User: A tryptophan on a strand stands out at this site on the target, a response regulator receiver from Hylemonella gracilis.

The target sequence is: MFEMLEWVIVIEFDPLVRALLVEWLEEIRPGVLSFDGRQVLPAVGASLVVVDLGNDRRQGADNIRRLRTLYPGVPLLGLSTQAREGIAAGGEAARRLGVDMLLPKPCERELLLQAARTLMAVT

The starting minibinder is: MIERLRRIVRDNPDPRKNEDYMQAILGLAYFFAEVVEDAERNGVSEENRDQAEAALKAVRQFRRRYGDKLAEARELADLIIALAEEFLAAN

Folding the sequences together gives this model.
Amino acid sequence: MFEMLEWVIVIEFDPLVRALLVEWLEEIRPGVLSFDGRQVLPAVGASLVVVDLGNDRRQGADNIRRLRTLYPGVPLLGLSTQAREGIAAGGEAARRLGVDMLLPKPCERELLLQAARTLMAVT
Amino acid sequence: MIERLRRIVRDNPDPRKNEDYMQAILGLAYFFAEVVEDAERNGVSEENRDQAEAALKAVRQFRRRYGDKLAEARELADLIIALAEEFLAAN
């Protein structure tokens, strides 16, 4: 019997932003995978999914439902141009989108790392 | 080559006993081994090909980023890449 292993998964269409998010998240732990959102995702264990919600609310909501099915119980950190800087972690906007936290794009490094550490909750 | 992968998967039933790099690549090994097993049992499907491509892309990222961290993990990554490429070329 095998247990699923934990990855940090980044889903971001912009290749430069995707590379930057991977670089930042590796400061917390090794084992980061990244995808552009148009690929089939592997069924592997994950400790966090960082997902760009894009500008289309319906597409973003559909993506979140798929991620909840593929990675059940895994924290989702959403990135959105519609999130206000400095406000939105864990709020009503995050709940409406179905993510556990919501951060603005462009996202500041320290804010991303703080949110990721909070969601991954080292005990 | 596939029998070598299956042996590695069998011999590592608890991946959490391994270093982080080995733990990570073993997860991808389990994923790909299941794709091959399903294809052998039920015939190759479009889903199997998509899953093999996903495994290949993920293992290539691992190999590129972490391949210098632990030789055992790199060797397993290279094995999975070779097997996934062979699977996709044949199917």

How does the binder edit F31M change affinity for the target?

Model: All structures and binding effects here come from computational prediction, with no laboratory measurement behind them. Phe31, on the binder's second helix, rests against target Pro42 and Ala43. The edit probably lowers affinity sharply, and no reliable pose emerges. Flexible methionine may fit this target loop poorly.

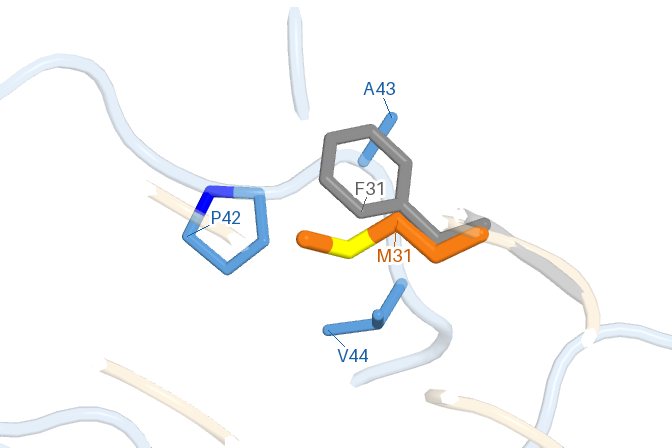
F31M is overlaid on the earlier pose near target Pro42 and Ala43, with the old side chain gray, the new one orange and target residues blue. In every panel, a dashed line is a polar contact in that particular model; the text follows the consensus of the predictions, so the two can differ.

User: Is R65M an improvement or a regression?

Model: Arg65, on the binder's third helix, touches target Val22 and forms a salt bridge with Glu26. A large regression is predicted, with the pose uncertain. Losing the charge pair is the likely cause.

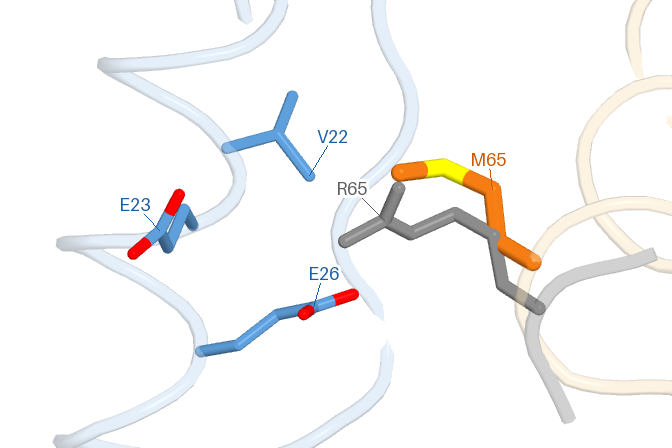
R65M is shown with target Val22 and Glu26.

User: Describe how the mutant with Q23N and Y66F binds compared with the running best.

Model: Binder Gln23 touches target Leu5, while binder Tyr66 hydrogen-bonds to target Glu26 and the backbone of Gly31 and Val32. The mutant is predicted to bind more weakly, without a dependable pose. Phenylalanine lacks the hydroxyl for those bonds, though either edit could be responsible.

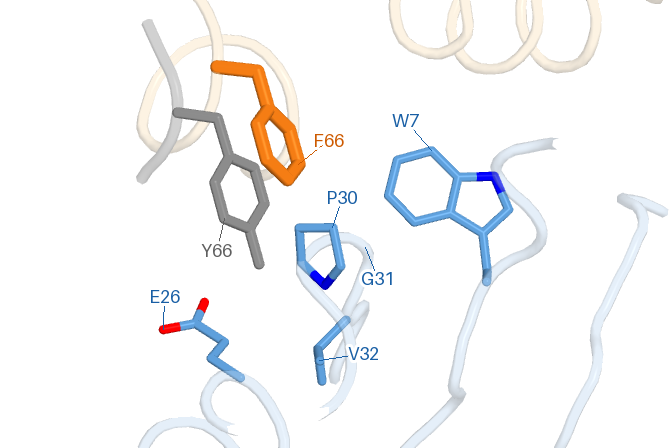
Y66F is shown with target Glu26, Gly31 and Val32.

User: Will the target be bound less tightly after A58K?

Model: Binder Ala58 sits against target Leu33. Yes, far less tightly, the prediction says. No clear pose results, but a long, charged lysine plausibly crowds this nonpolar contact.

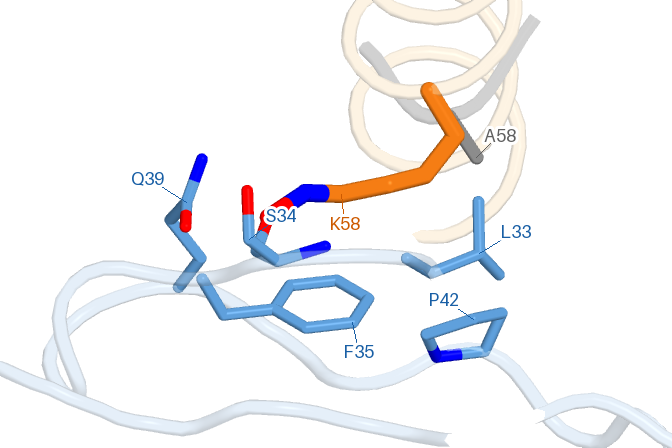
A58K is shown with target Leu33 and Phe35.

User: If the Y30F mutant were made, would it lose grip?

Model: Binder Tyr30 leans on target Phe2. No, its grip is expected to tighten, and it becomes the running best. Phenylalanine keeps the same contact, so the contacts leave the gain unexplained.

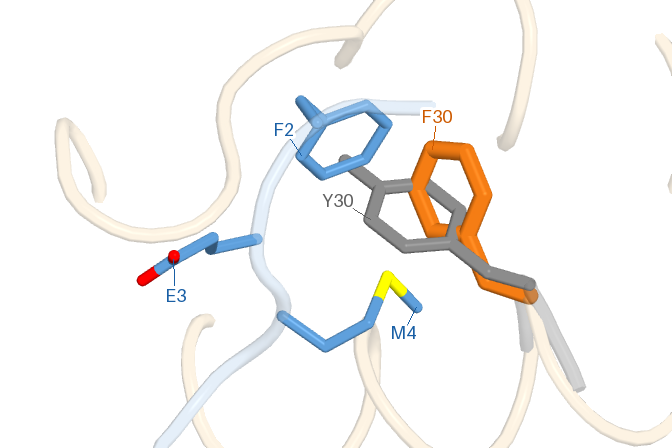
Y30F is shown with target Phe2.

User: Is L26I with Y66S harmful or helpful?

Model: Binder Leu26 has no lasting target contact, while binder Tyr66 supplements its hydrogen bonds by lying against target Glu26, Pro30 and Gly31. The pair is predicted to be very harmful. Neither new residue holds the target, the pose shifts, and binder Gln61 loses a hydrogen bond to target Ser34. Removing tyrosine seems the likelier cause, though it is not isolated.

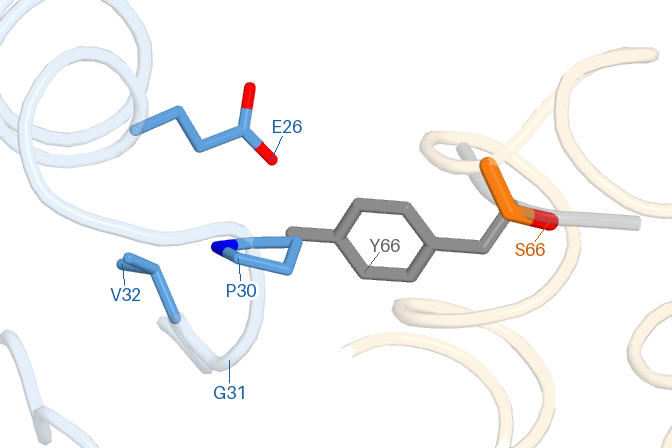
Y66S is shown with target Glu26, Pro30 and Gly31.

User: How does A24M change affinity?

Model: Ala24, on the binder's second helix, touches target Trp7. The edit raises predicted affinity and is carried forward. Methionine reaches target Leu5, Pro30 and Gly31 too, probably filling space around the tryptophan, although binder Arg65 leaves target Val22.

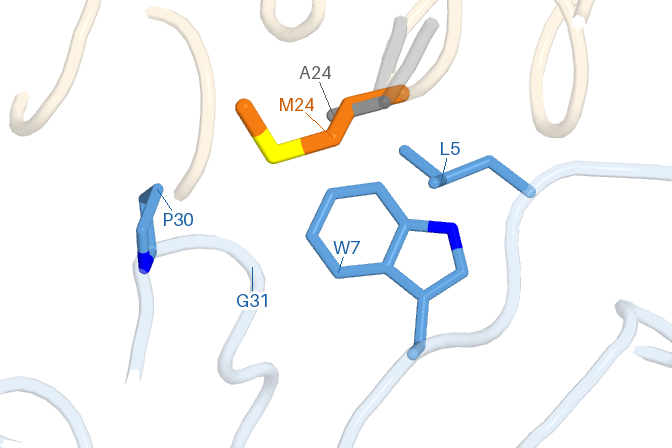
A24M is shown with target Leu5, Trp7 and Pro30.

User: Is F31L with K57M an improvement or a regression?

Model: Binder Phe31 meets target Pro42 and Ala43, and binder Lys57 meets target Phe35 and Gln39. The pair is a modelled improvement, and both edits stay. Leucine keeps the loop contacts, while methionine only grazes target Gln39. Binder Gln23 leaves target Leu5, but binder Gln51 gains hydrogen bonds to the backbone of target Leu41 and Ala43. Compact, branched leucine may let that loop settle closer, though neither edit can be credited alone.

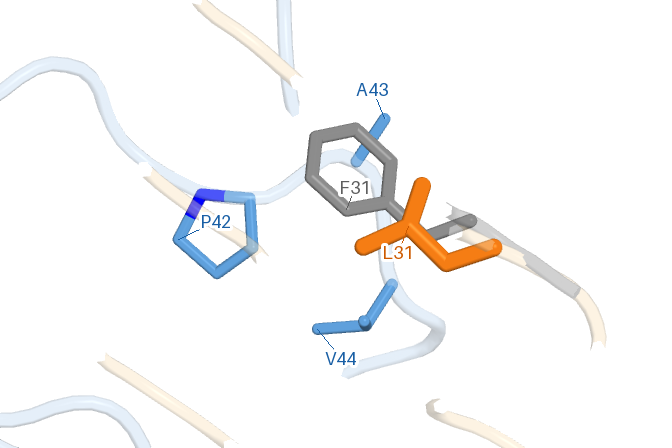
F31L is shown with target Pro42 and Ala43.

User: Describe how the mutant with R16L and R65L binds.

Model: Arg16, in a binder loop, touches target Leu5, and binder Arg65 pairs with target Glu26. Computed binding is much weaker than for the running best. Binder Leu16 makes no stable contact, and Leu65 merely brushes target Glu26 and Val32. The missing salt bridge is again a suspect.

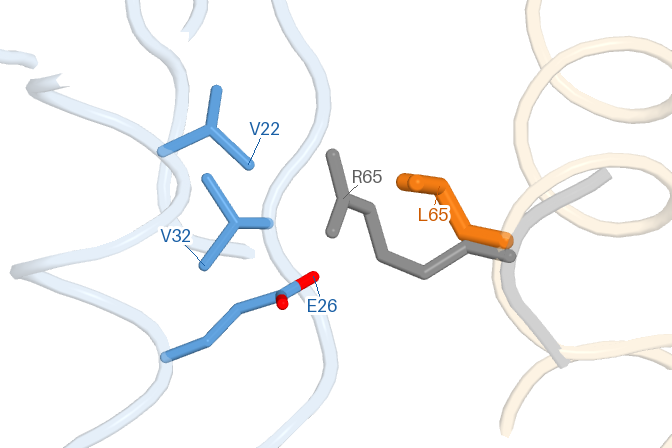
R65L is shown with target Glu26 and Val32.

User: Will the target be bound less tightly after Q23I and R65N?

Model: Binder Gln23 now touches target Met4, and binder Arg65 still pairs with target Glu26. Yes, much less tightly, as modelled. Isoleucine meets target Leu5 instead, while short, neutral asparagine scarcely reaches the glutamate, which probably contributes.

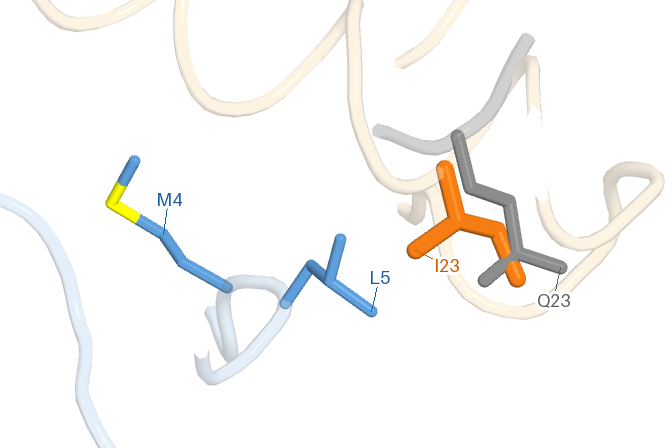
Q23I is shown with target Met4 and Leu5.

User: Would the G27N mutant lose grip?

Model: Binder Gly27, in the second helix, has no persistent target contact. No, its predicted grip stays about the same, and the edit is not kept. Asparagine touches target Leu5 and hydrogen-bonds to Trp7, but the cost of shedding water from its amide may cancel the benefit.

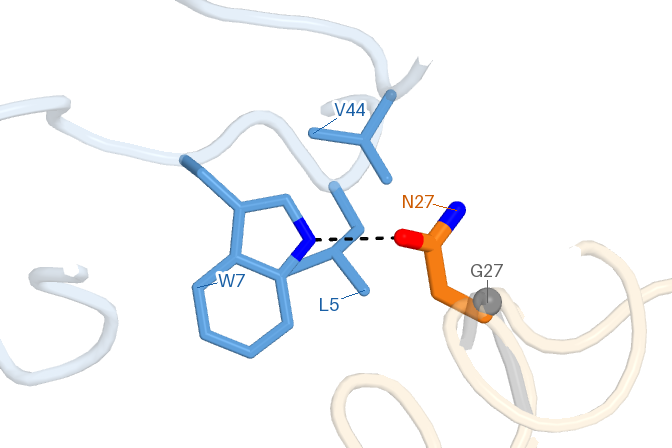
G27N is shown with target Leu5 and Trp7.

User: Is M24A harmful or helpful?

Model: Binder Met24 currently lies against target Met4 and Trp7. The edit is harmful, according to the prediction. Alanine retains only the tryptophan contact, supporting the idea that methionine's reach matters.

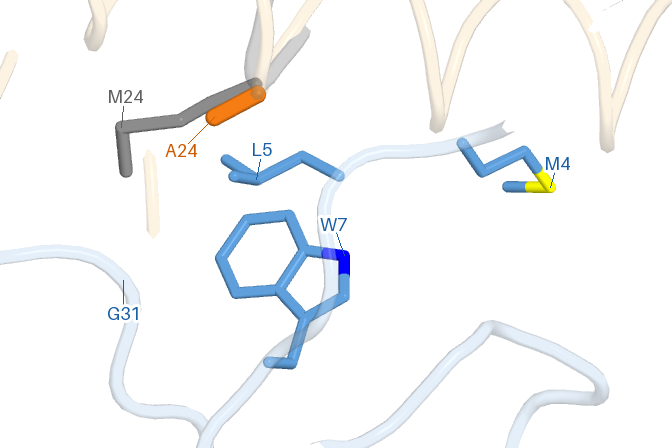
M24A is shown with target Met4 and Trp7.

User: How does Q61K change affinity?

Model: Gln61, on the binder's third helix, contacts target Leu33 and Ser34 and hydrogen-bonds to the latter's backbone. The edit is expected to lower affinity greatly, and no trustworthy pose appears. Lysine probably cannot replace an amide that both donates and accepts hydrogen bonds beside a strand.

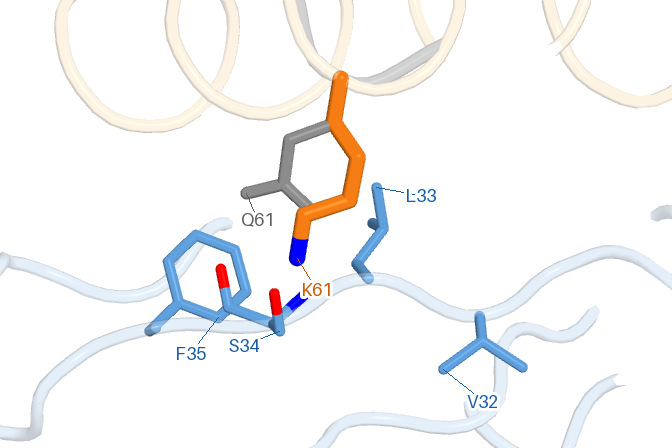
Q61K is overlaid on the earlier pose near target Leu33 and Ser34.

User: Is L28F an improvement or a regression?

Model: Binder Leu28 nestles against target Trp7. The edit is a predicted regression. Phenylalanine keeps that contact and adds target Leu33, Pro42 and Val44, so the contacts do not explain the loss. The ring may be too bulky.

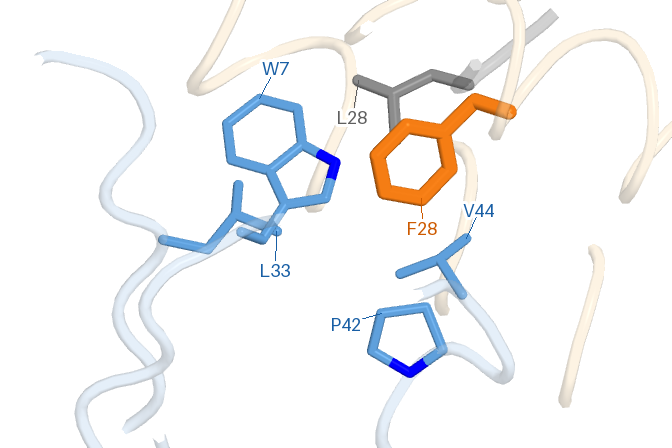
L28F is shown with target Trp7, Leu33, Pro42 and Val44.

User: Describe how Q61S binds compared with the running best.

Model: Binder Gln61 reaches the target strand at Leu33 and Ser34. The mutant is predicted to bind far more weakly. Serine keeps the backbone bond, but binder Leu31 and Gln51 lose contacts along target Leu41 to Ala43. A shorter side chain may pull the binder toward the strand at the loop's expense.

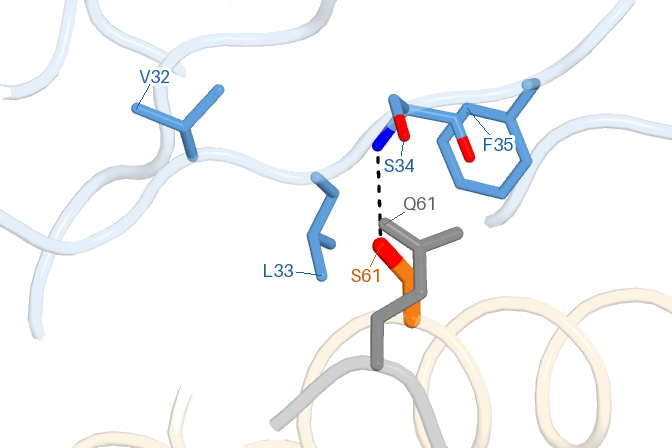
Q61S is shown with target Leu33 and Ser34.

User: Will the target be bound less tightly after N18H and F30Y?

Model: Neither binder Asn18, in a loop, nor binder Phe30 now touches the target consistently. No, the prediction is tighter binding, and this becomes the running best. Neither histidine nor the restored tyrosine makes a stable contact, so the gain is unexplained.

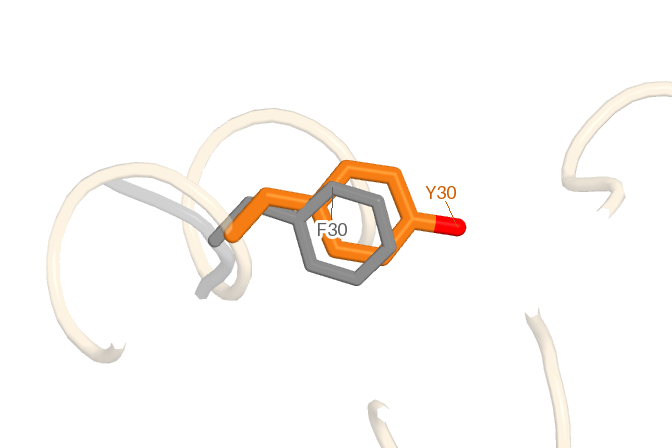
F30Y is shown with no target residue close enough to draw.

User: Would the M57F mutant lose grip?

Model: Binder Met57 rests on target Gln39. Yes, its modelled grip loosens. Phenylalanine adds target Phe35, but binder Arg65 loses its packing against target Glu26. Accommodating the ring may disturb the third helix's fit.

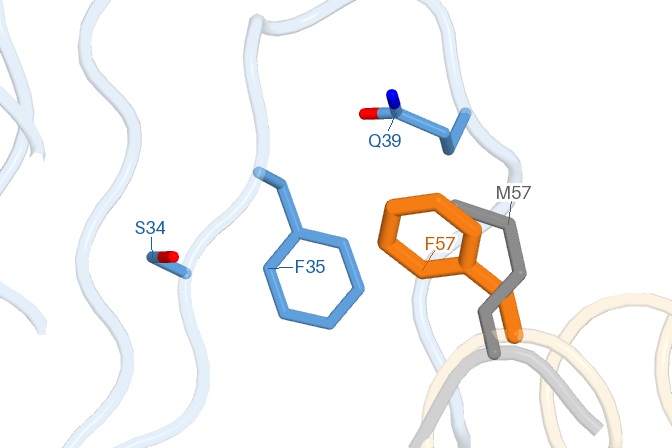
M57F is shown with target Phe35 and Gln39.

User: Is Q51N harmful or helpful?

Model: Binder Gln51 hydrogen-bonds to the backbone of target Leu41 and Ala43. The edit is neither, apparently, as predicted binding is similar, and the running best stands. Asparagine only skims target Val40, which binder Ala54 no longer touches. Those hydrogen bonds may contribute little overall.

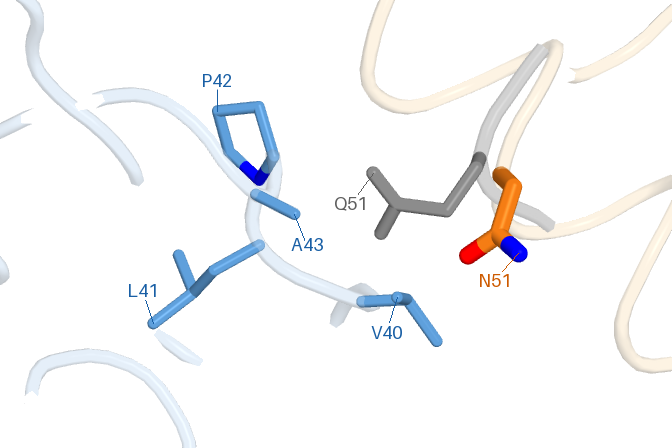
Q51N is shown with target Val40, Leu41 and Ala43.

User: How do P15F and Q61N together change affinity?

Model: Binder Pro15 touches target Leu5, and binder Gln61 holds target Leu33 and the Ser34 backbone. The pair lowers computed affinity steeply. Phenylalanine meets target Met4, while asparagine keeps glutamine's contacts and adds a bond to target Ser34. Binder Tyr66 leaves target Pro30. Shorter reach or the loss of proline's rigidity could be responsible.

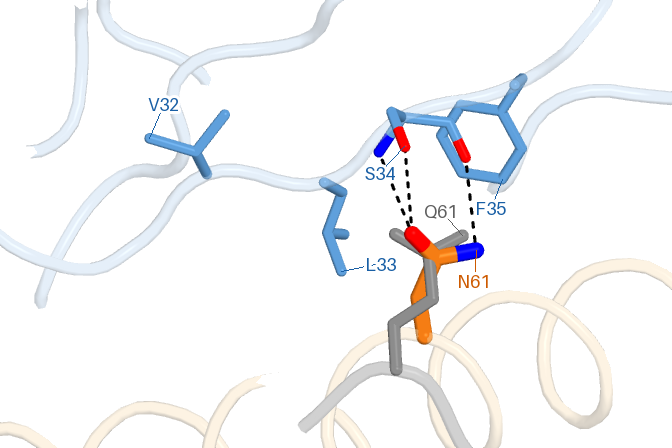
Q61N is shown with target Leu33 and Ser34.

User: Which design is best overall?

Model: It carries N18H, A24M, F31L and K57M, with binder Tyr30 restored. It is predicted to bind far better than the start, with a confidently modelled interface.

Its sequence is: MIERLRRIVRDNPDPRKHEDYMQMILGLAYLFAEVVEDAERNGVSEENRDQAEAALMAVRQFRRRYGDKLAEARELADLIIALAEEFLAAN

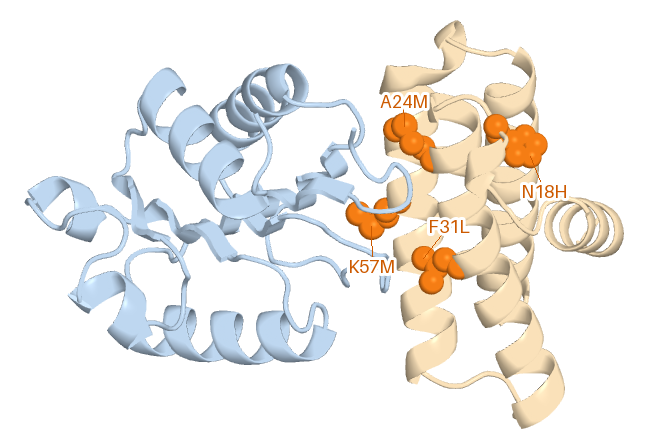
The final complex shows the target in pale blue and the binder in pale orange, with side chains that differ from the start as orange spheres.

User: What does this target want from a binder?

Model: On the binder's third helix, the predictions favor positively charged Arg65 opposite target Glu26, the long amide of Gln61 at the target Ser34 backbone, and small Ala58 against target Leu33. Binder Tyr66 appears to supply a useful ring and hydroxyl near target Glu26 and Gly31, though it is never edited alone.

On the second helix, they favor nonpolar Met24 and Leu28 around target Trp7. They also favor binder Leu31 by target Ala43, at least together with binder Met57.

They disfavor neutral replacements for binder Arg65, shorter side chains at binder position 61, lysine at 58 or 61, methionine at 31, and phenylalanine at 28 or 57. Extra contacts alone do not reliably improve predicted binding, so a side chain's length, shape and charge seem the better guide.